The binder, an antibody Fv, covers a patch of helix, strand and loop on the GIY-YIG domain of UvrABC system protein C from Staphylococcus epidermidis. Aromatic and aliphatic side chains share this surface with arginines and asparagines. All structures and shifts in binding described here come from computation, not experiment.

Target sequence: LEPGCYLMKDRNDQVIYVGKAKRLRNRLRSYFTGAHDAKTTRLVGEIRNFEFIVTSSETESLLLELNLIKQYQPRYNI

Starting design: VH: QVQLVQSGAEVKKPGASVKVSCKAFGYTFTNNNIHWVRQAPGQGLEWVGWIFPQIDVPRYAQKFQGRVTMTRDTSISTAYMELSRLRSDDTAVYYCARVSTKNNRGDSSWGQGTMVTVSS VL: DIQMTQSPSSVSASVGDRVTIACQASQYISKWLNWYQQRPGKAPQLLIYKASNLQSGVPSRFSGSGSGTDFTLTINSLQPEDFATYYCQQDYGVDYTFGGGTKLEIK

Structure prediction before any mutation:
């Protein structure tokens, strides 16, 4: 059980998506299983690496996620 | 020096399974995907799938979906590929490979290959 | 799956010759194409990534070009160690695929 944030990276090592999860590995596995909409399917096709930041709480994860999205402005985040 | 060392040759009967190992040296095992590629005698290269070891997530080529399982043991820096319900056209050399494009540099290291022979 | 078609399937050439190998993708793959060299009995080795970037240690007589669907590997002034099989490989799609290979033989 690892709450935290994850950064998805493309072929150029650029951050293309930031998210948070209560269980990081379970969340990331879900992107590679099952049916997904067209946008998520495109995202998954571009993923080549990940970075994880473990946090101590869901509140910390939420704040970190917001800051990472502002910092990287990943093209798959709204 | 990056090195991938694979398990030895296997001879199997049709219907059996084979599990090939790939032990990594000289880099942080969880930093790169491990790909599995096979080559039938006298034939070209065929991608079987990859695994991202940090999160134990595999991706299989459609042709192998349902017959292949890729796993890893990060404590011994080892990746595994298991192919089930073997048939004669699965006879091939199976390679593991580490591929990295970090810092806009290509980087590729391949294991020595594992011959799997499927014959009745 | 994205199909990769290589031509020719084999070529005979002499030391010093210029050789060109073509690779065509069944759909747009941008510049996400790699070239590998495989000597007999050996594992493949990366030559070129992202269509035109030489891997470290690869001689400058090798070059790659192309984008979209049509790609070319060129070997200028062929050397004895260049007689091998060459494969293109795309990493644009979720499933990676290789071309059928081009065997370069000494004339």
């Amino acid at each position: 059980l690892e709450p935290g944030c994850y950064l998805m990276k493309d072929r150029n090592d650029q951050v293309i998506y930031v998210g948070k999860a209560k269980r990081l590995r379970n969340r990331l596995r879900s992107y590679f299983t099952g049916a997904h909409d067209a946008k998520t399917t495109r995202l998954v096709g571009e993923i080549r690496n990940f970075e994880f930041i473990v946090t101590s709480s869901e509140t910390e994860s939420l704040l970190l996620e917001l800051n990472l999205i502002k910092q990287y402005q990943p093209r798959y985040n709204i | 020096q990056v090195q991938l060392v694979q398990s030895g040759a296997e001879v199997k009967k049709p219907g059996a399974s084979v599990k090939v190992s790939c032990k990594a040296f000289g880099y942080t095992f969880t930093n790169n995907n491990i790909h599995w590629v096979r080559q039938a005698p006298g034939q070209g290269l065929e991608w079987v799938g990859w695994i991202f070891p940090q999160i134990d997530v595999p991706r299989y080529a459609q042709k192998f979906q349902g017959r292949v399982t890729m796993t890893r043991d990060t404590s011994i820096s080892t990746a595994y590929m298991e192919l089930s319900r073997l048939r004669s056209d699965d006879t091939a050399v199976y390679y593991c490979a580490r591929v990295s494009t970090k810092n806009n540099r290509g980087d590729s290291s391949w294991g020595q290959g594992t011959m799997v022979t499927v014959s009745s | 799956d994205i199909q990769m078609t290589q031509s020719p399937s084999s070529v005979s050439a002499s030391v010093g010759d210029r050789v060109t190998i073509a690779c065509q993708a069944s759909q747009y793959i941008s510049k996400w194409l790699n070239w590998y060299q495989q000597r007999p009995g050996k594992a493949p080795q990366l030559l070129i990534y992202k269509a035109s970037n030489l891997q470290s240690g690869v001689p400058s007589r090798f070059s790659g070009s192309g984008s979209g669907t049509d790609f070319t590997l060129t070997i200028n002034s062929l050397q004895p160690e260049d007689f091998a099989t060459y494969y293109c490989q795309q990493d644009y799609g979720v499933d990676y695929t290789f071309g059928g290979g081009t065997k370069l033989e000494i004339k």

Residues are numbered sequentially along each chain. Initially, CDR-H2 covers target R25, L28, R29, F32, F50 and F52, while light-chain loops meet target R11, N12 and R48. Each variant is made from, and compared with, the best design so far, called the template.

## Variant 1: light-chain 94

Light-chain V94→A shortens a CDR-L3 residue that grazes target G45. The variant comes out ahead in the prediction and becomes the template. Alanine still only grazes G45, but light-chain D91 gains a salt bridge to target R48. The smaller side chain may let the loop settle more favorably.

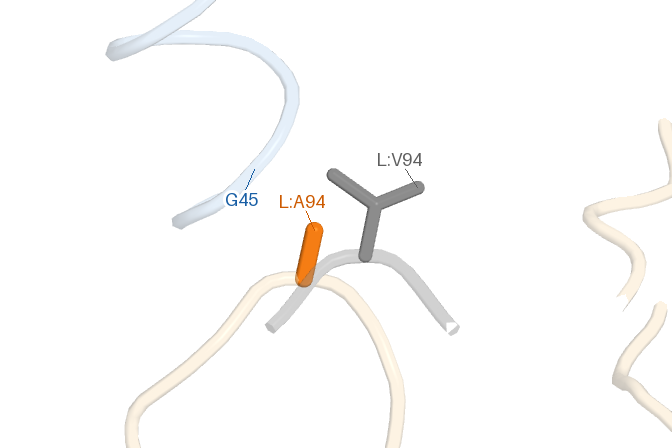
Light-chain V94→A beside target G45, with the old side chain gray, the new one orange and the target blue. Each close-up shows one of several predicted models, with close polar atoms joined by dashes; some don't hold up in repeat predictions, and the text doesn't count them.

## Variant 2: heavy-chain 52

Heavy-chain F52→Y adds a hydroxyl to a CDR-H2 ring lying against target F32, I47, R48 and F50. In the prediction it comes out behind and is dropped. Tyrosine contacts target F50 and F52 instead, and neighboring heavy-chain W50, Q54 and I55 each lose a contact, despite gains elsewhere. Accommodating the hydroxyl may disturb the loop's fit.

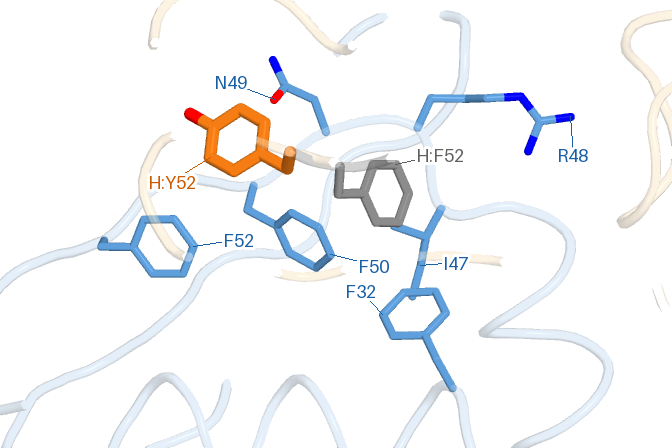
Heavy-chain F52→Y with target F32, I47, R48, F50 and F52.

## Variant 3: heavy-chain 57, light-chain 94

Heavy-chain V57→Q changes a CDR-H2 residue resting on target R29 and F32, and light-chain A94→H enlarges the residue skimming target G45. The pair comes out about level in the prediction, so the template stays. Glutamine retains only F32, and histidine still skims G45. Heavy-chain I55 picks up packing against target R29 and F32, possibly compensating for the missing valine.

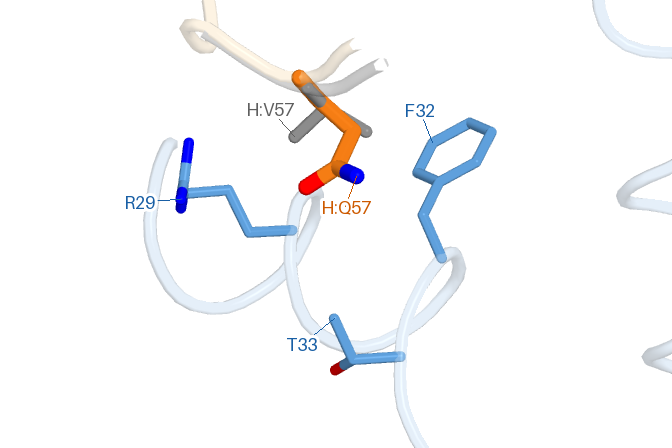
Heavy-chain V57→Q with target R29, F32 and T33.

## Variant 4: light-chain 94

Light-chain A94→Y puts a ring where alanine just reaches target G45. Predicted binding is essentially unchanged, and alanine stays. Tyrosine leans on target V44, while CDR-H2 gains some contacts and loses others. The position apparently has room for bulk but little use for it.

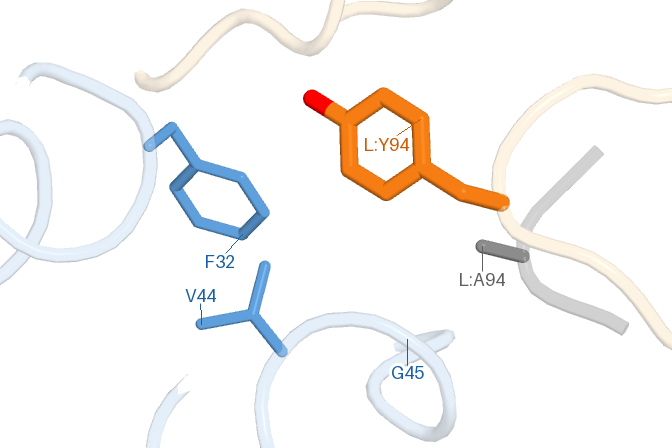
Light-chain A94→Y with target F32, V44 and G45.

## Variant 5: heavy-chain 52 and 54

Heavy-chain F52→I removes the ring contacting target F32, I47, R48 and F50, and heavy-chain Q54→K alters a neighbor touching target F52. The prediction puts the pair roughly even with the template, and neither is kept. Isoleucine holds target F32 and F50, and lysine still meets target F52. A new salt bridge from heavy-chain D56 to target R25 may offset contacts lost at target R48 and N12.

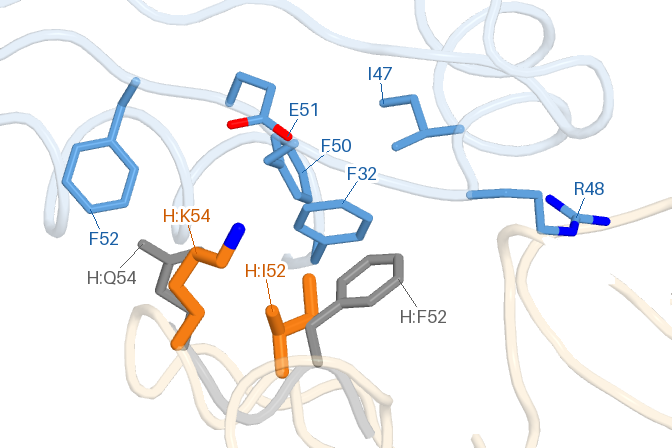
Heavy-chain F52→I and Q54→K with target F32, I47, R48, F50 and F52.

## Variant 6: heavy-chain 52, light-chain 91

Heavy-chain F52→Y, at the ring against target F32, I47, R48 and F50, is combined with light-chain D91→S. That CDR-L3 aspartate touches target R11 and forms a salt bridge with R48. This variant comes out behind in the prediction and is set aside. Tyrosine contacts target F32 and F50 and hydrogen-bonds to the I47 backbone, while serine keeps only a backbone hydrogen bond to target R48. Tyrosine is a plausible cause, given variant 2, but the lost salt bridge may contribute.

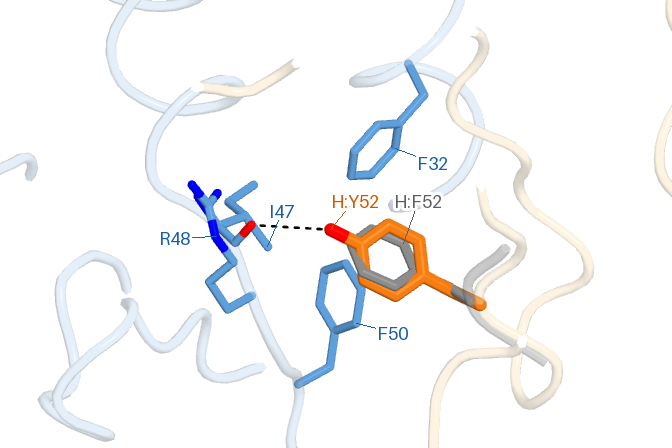
Heavy-chain F52→Y with target F32, I47, R48 and F50.

## Variant 7: heavy-chain 52, light-chain 91

Heavy-chain F52→N and light-chain D91→S replace the same ring by target F32 and F50 and the same aspartate paired with target R48. Together they come out ahead in the prediction, and both enter the template. Asparagine hydrogen-bonds to target N49 while still touching F50, and serine makes backbone hydrogen bonds to target R11 and R48. Heavy-chain W50 now covers target F32 and F50, and heavy-chain V57 reaches target L28.

Only heavy-chain 52 differs from variant 6, so asparagine is favored over tyrosine here, perhaps because a small amide supplies a polar partner and leaves room for the tryptophan. Serine's own contribution is not isolated.

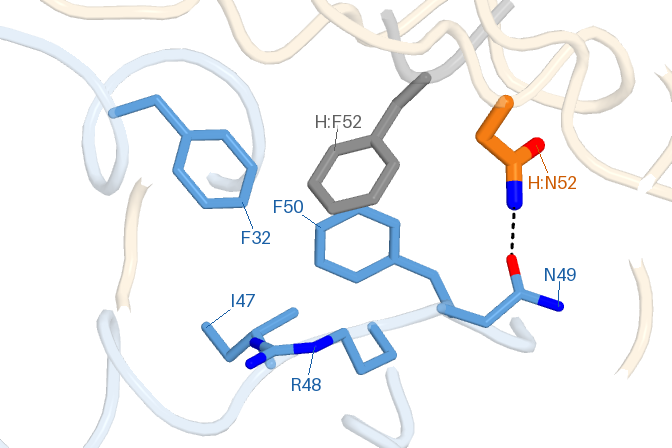
Heavy-chain F52→N with target F32, I47, R48, N49 and F50.

## Variant 8: heavy-chain 103

Heavy-chain N103→S changes a CDR-H3 residue with no lasting hold on the target. The computed result is a near tie, leaving the template as it is. Serine makes no consistent contact either, which probably explains the indifference.

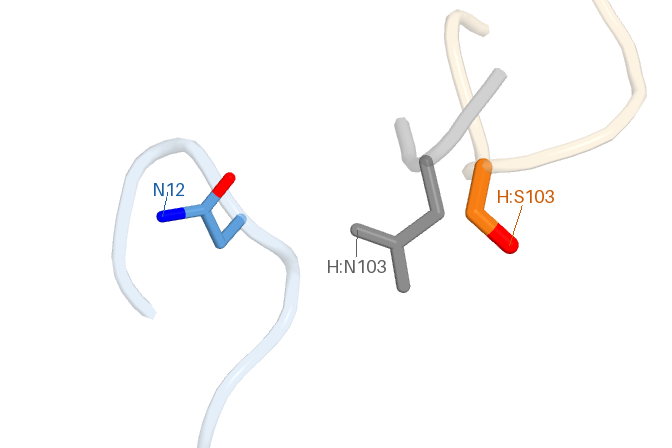
Heavy-chain N103→S with target N12.

## Variant 9: light-chain 93

Light-chain G93→Y replaces a CDR-L3 glycine that makes a backbone hydrogen bond to target R48. In the prediction, tyrosine comes out ahead, and it is carried forward. It only brushes R48, while heavy-chain N33 gains a hydrogen bond to target N49. Tyrosine's own contacts do not explain the gain, although replacing a flexible glycine may steady the loop.

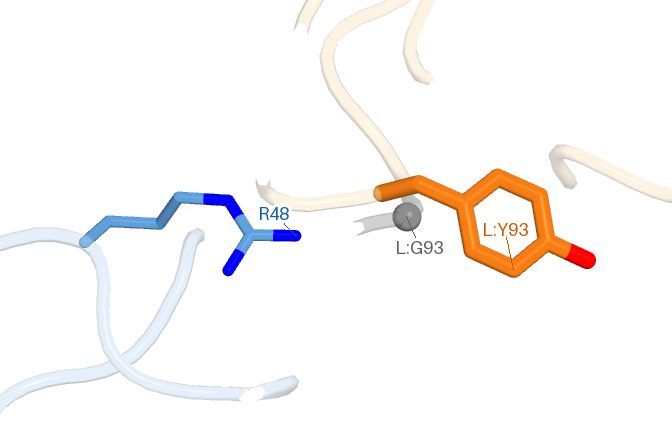
Light-chain G93→Y with target R48.

## Variant 10: light-chain 91 and 93

Light-chain S91→N changes the serine with a backbone hydrogen bond to target R48, and light-chain Y93→G removes the ring brushing that arginine. The pair falls behind in the prediction and is discarded. Both new residues hydrogen-bond to R48, and asparagine also to target R11, but heavy-chain N33 loses its bond to target N49. Restoring glycine plausibly undoes the previous gain, leaving asparagine's role uncertain.

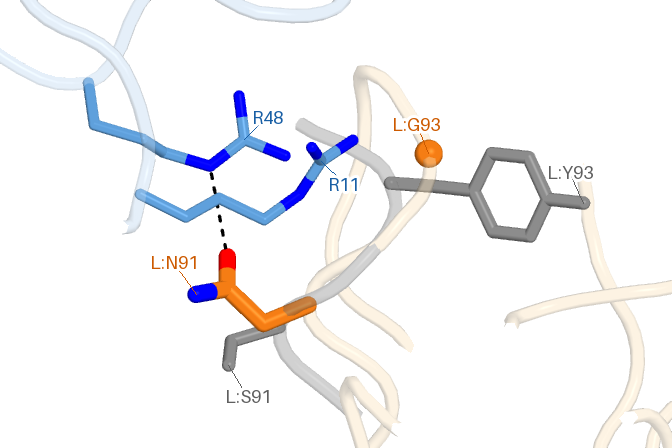
Light-chain S91→N and Y93→G with target R11 and R48.

## Variant 11: heavy-chain 108

Heavy-chain S108→M lengthens a CDR-H3 residue lacking any stable target contact. It comes out behind in the prediction, so serine remains. Methionine finds no partner either. Light-chain W32 and Y96 lose their packing against target N12 and R48, respectively, although heavy-chain N104 now meets N12. The added bulk may act indirectly by shifting nearby loops.

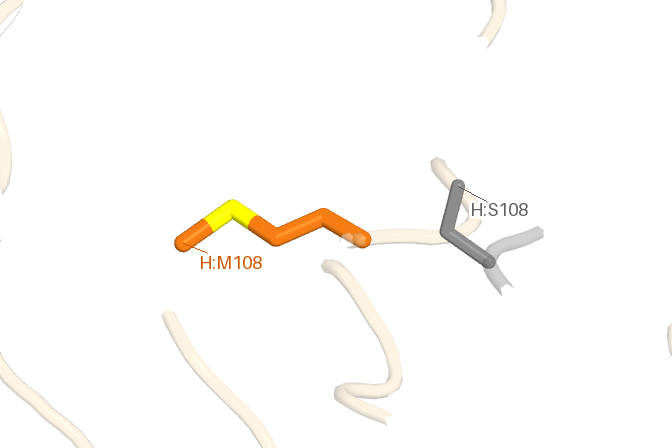
Heavy-chain S108→M, with the old binder overlaid on the new pose and no target residue near enough to draw.

## Variant 12: heavy-chain 52, light-chain 91

Heavy-chain N52→F replaces the amide contacting target N49 and F50, while light-chain S91→N replaces the serine hydrogen-bonded to target R48. The variant comes out far behind in the prediction, and the template stands. The binder shifts on the target. Phenylalanine regains its earlier contacts, and asparagine makes a backbone hydrogen bond to target R11. Heavy-chain W50 loses target F32 and F50, and heavy-chain N33 loses target N49. The ring may compete with the tryptophan, though neither replacement can be blamed alone.

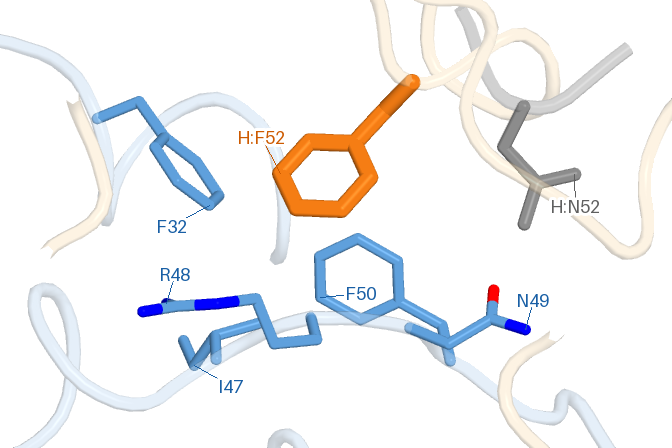
Heavy-chain N52→F with target F32, I47, R48, N49 and F50.

## Variant 13: heavy-chain 106

Heavy-chain G106→L adds a side chain at a CDR-H3 position without persistent target contact. It finishes about level in the prediction and is not adopted. Leucine also fails to engage the target. Some CDR-H2 packing against target L24 and F50 disappears, apparently at little cost.

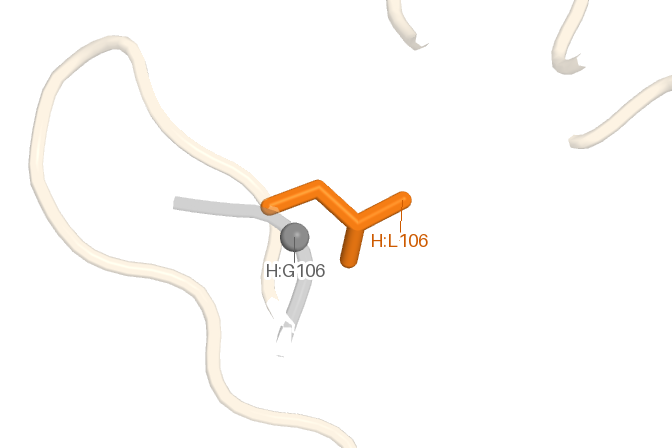
Heavy-chain G106→L, with no target residue close enough to show.

## Variant 14: light-chain 31

Light-chain K31→N removes a CDR-L1 charge that has no regular partner on the target. The prediction shows little difference, and lysine is retained. Asparagine likewise lacks a partner, suggesting a peripheral position. New heavy-chain contacts with target R25, R29 and F32 bring no evident advantage.

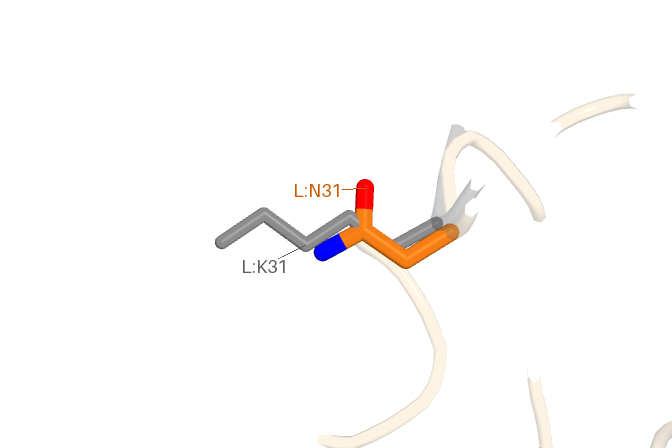
Light-chain K31→N, with no target residue within drawing range.

## The resulting design

Variant 9 is the best overall, carrying heavy-chain F52→N and light-chain D91→S, G93→Y and V94→A. It comes out far ahead of the starting design in the prediction, with moderate confidence in its modelled interface.

Final design: VH: QVQLVQSGAEVKKPGASVKVSCKAFGYTFTNNNIHWVRQAPGQGLEWVGWINPQIDVPRYAQKFQGRVTMTRDTSISTAYMELSRLRSDDTAVYYCARVSTKNNRGDSSWGQGTMVTVSS VL: DIQMTQSPSSVSASVGDRVTIACQASQYISKWLNWYQQRPGKAPQLLIYKASNLQSGVPSRFSGSGSGTDFTLTINSLQPEDFATYYCQQSYYADYTFGGGTKLEIK

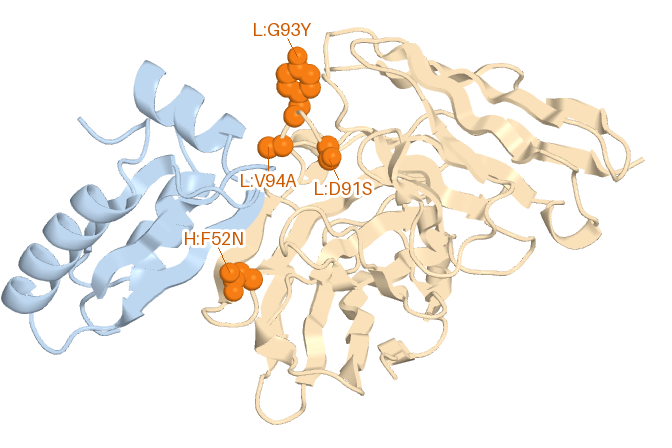
The whole final complex, with the target pale blue, the binder pale orange and side chains that differ from the start as orange spheres.

The predictions favor a hydrophobic CDR-H2 surface with polar partners beside it. Heavy-chain W50, I55 and V57 cover target L24, L28, F32, F50 and F52, while the small amides of heavy-chain N33 and N52 hydrogen-bond to target N49. Heavy-chain D56 pairs with target R29, and heavy-chain R59 bonds to the backbone of target V44 and I47. Around target R11 and R48, the favored design uses aromatic light-chain W32, Y92 and Y96 together with backbone hydrogen bonds. In the light-chain loop, it has serine at 91, tyrosine rather than glycine at 93, and alanine rather than valine at 94, where histidine and tyrosine also appear tolerated.

The predictions disfavor tyrosine at heavy-chain 52 and methionine at heavy-chain 108. Asparagine at light-chain 91 is suspect, although it is never tested alone. The replacements tried at heavy-chain 103 and 106 and light-chain 31 offer no predicted benefit.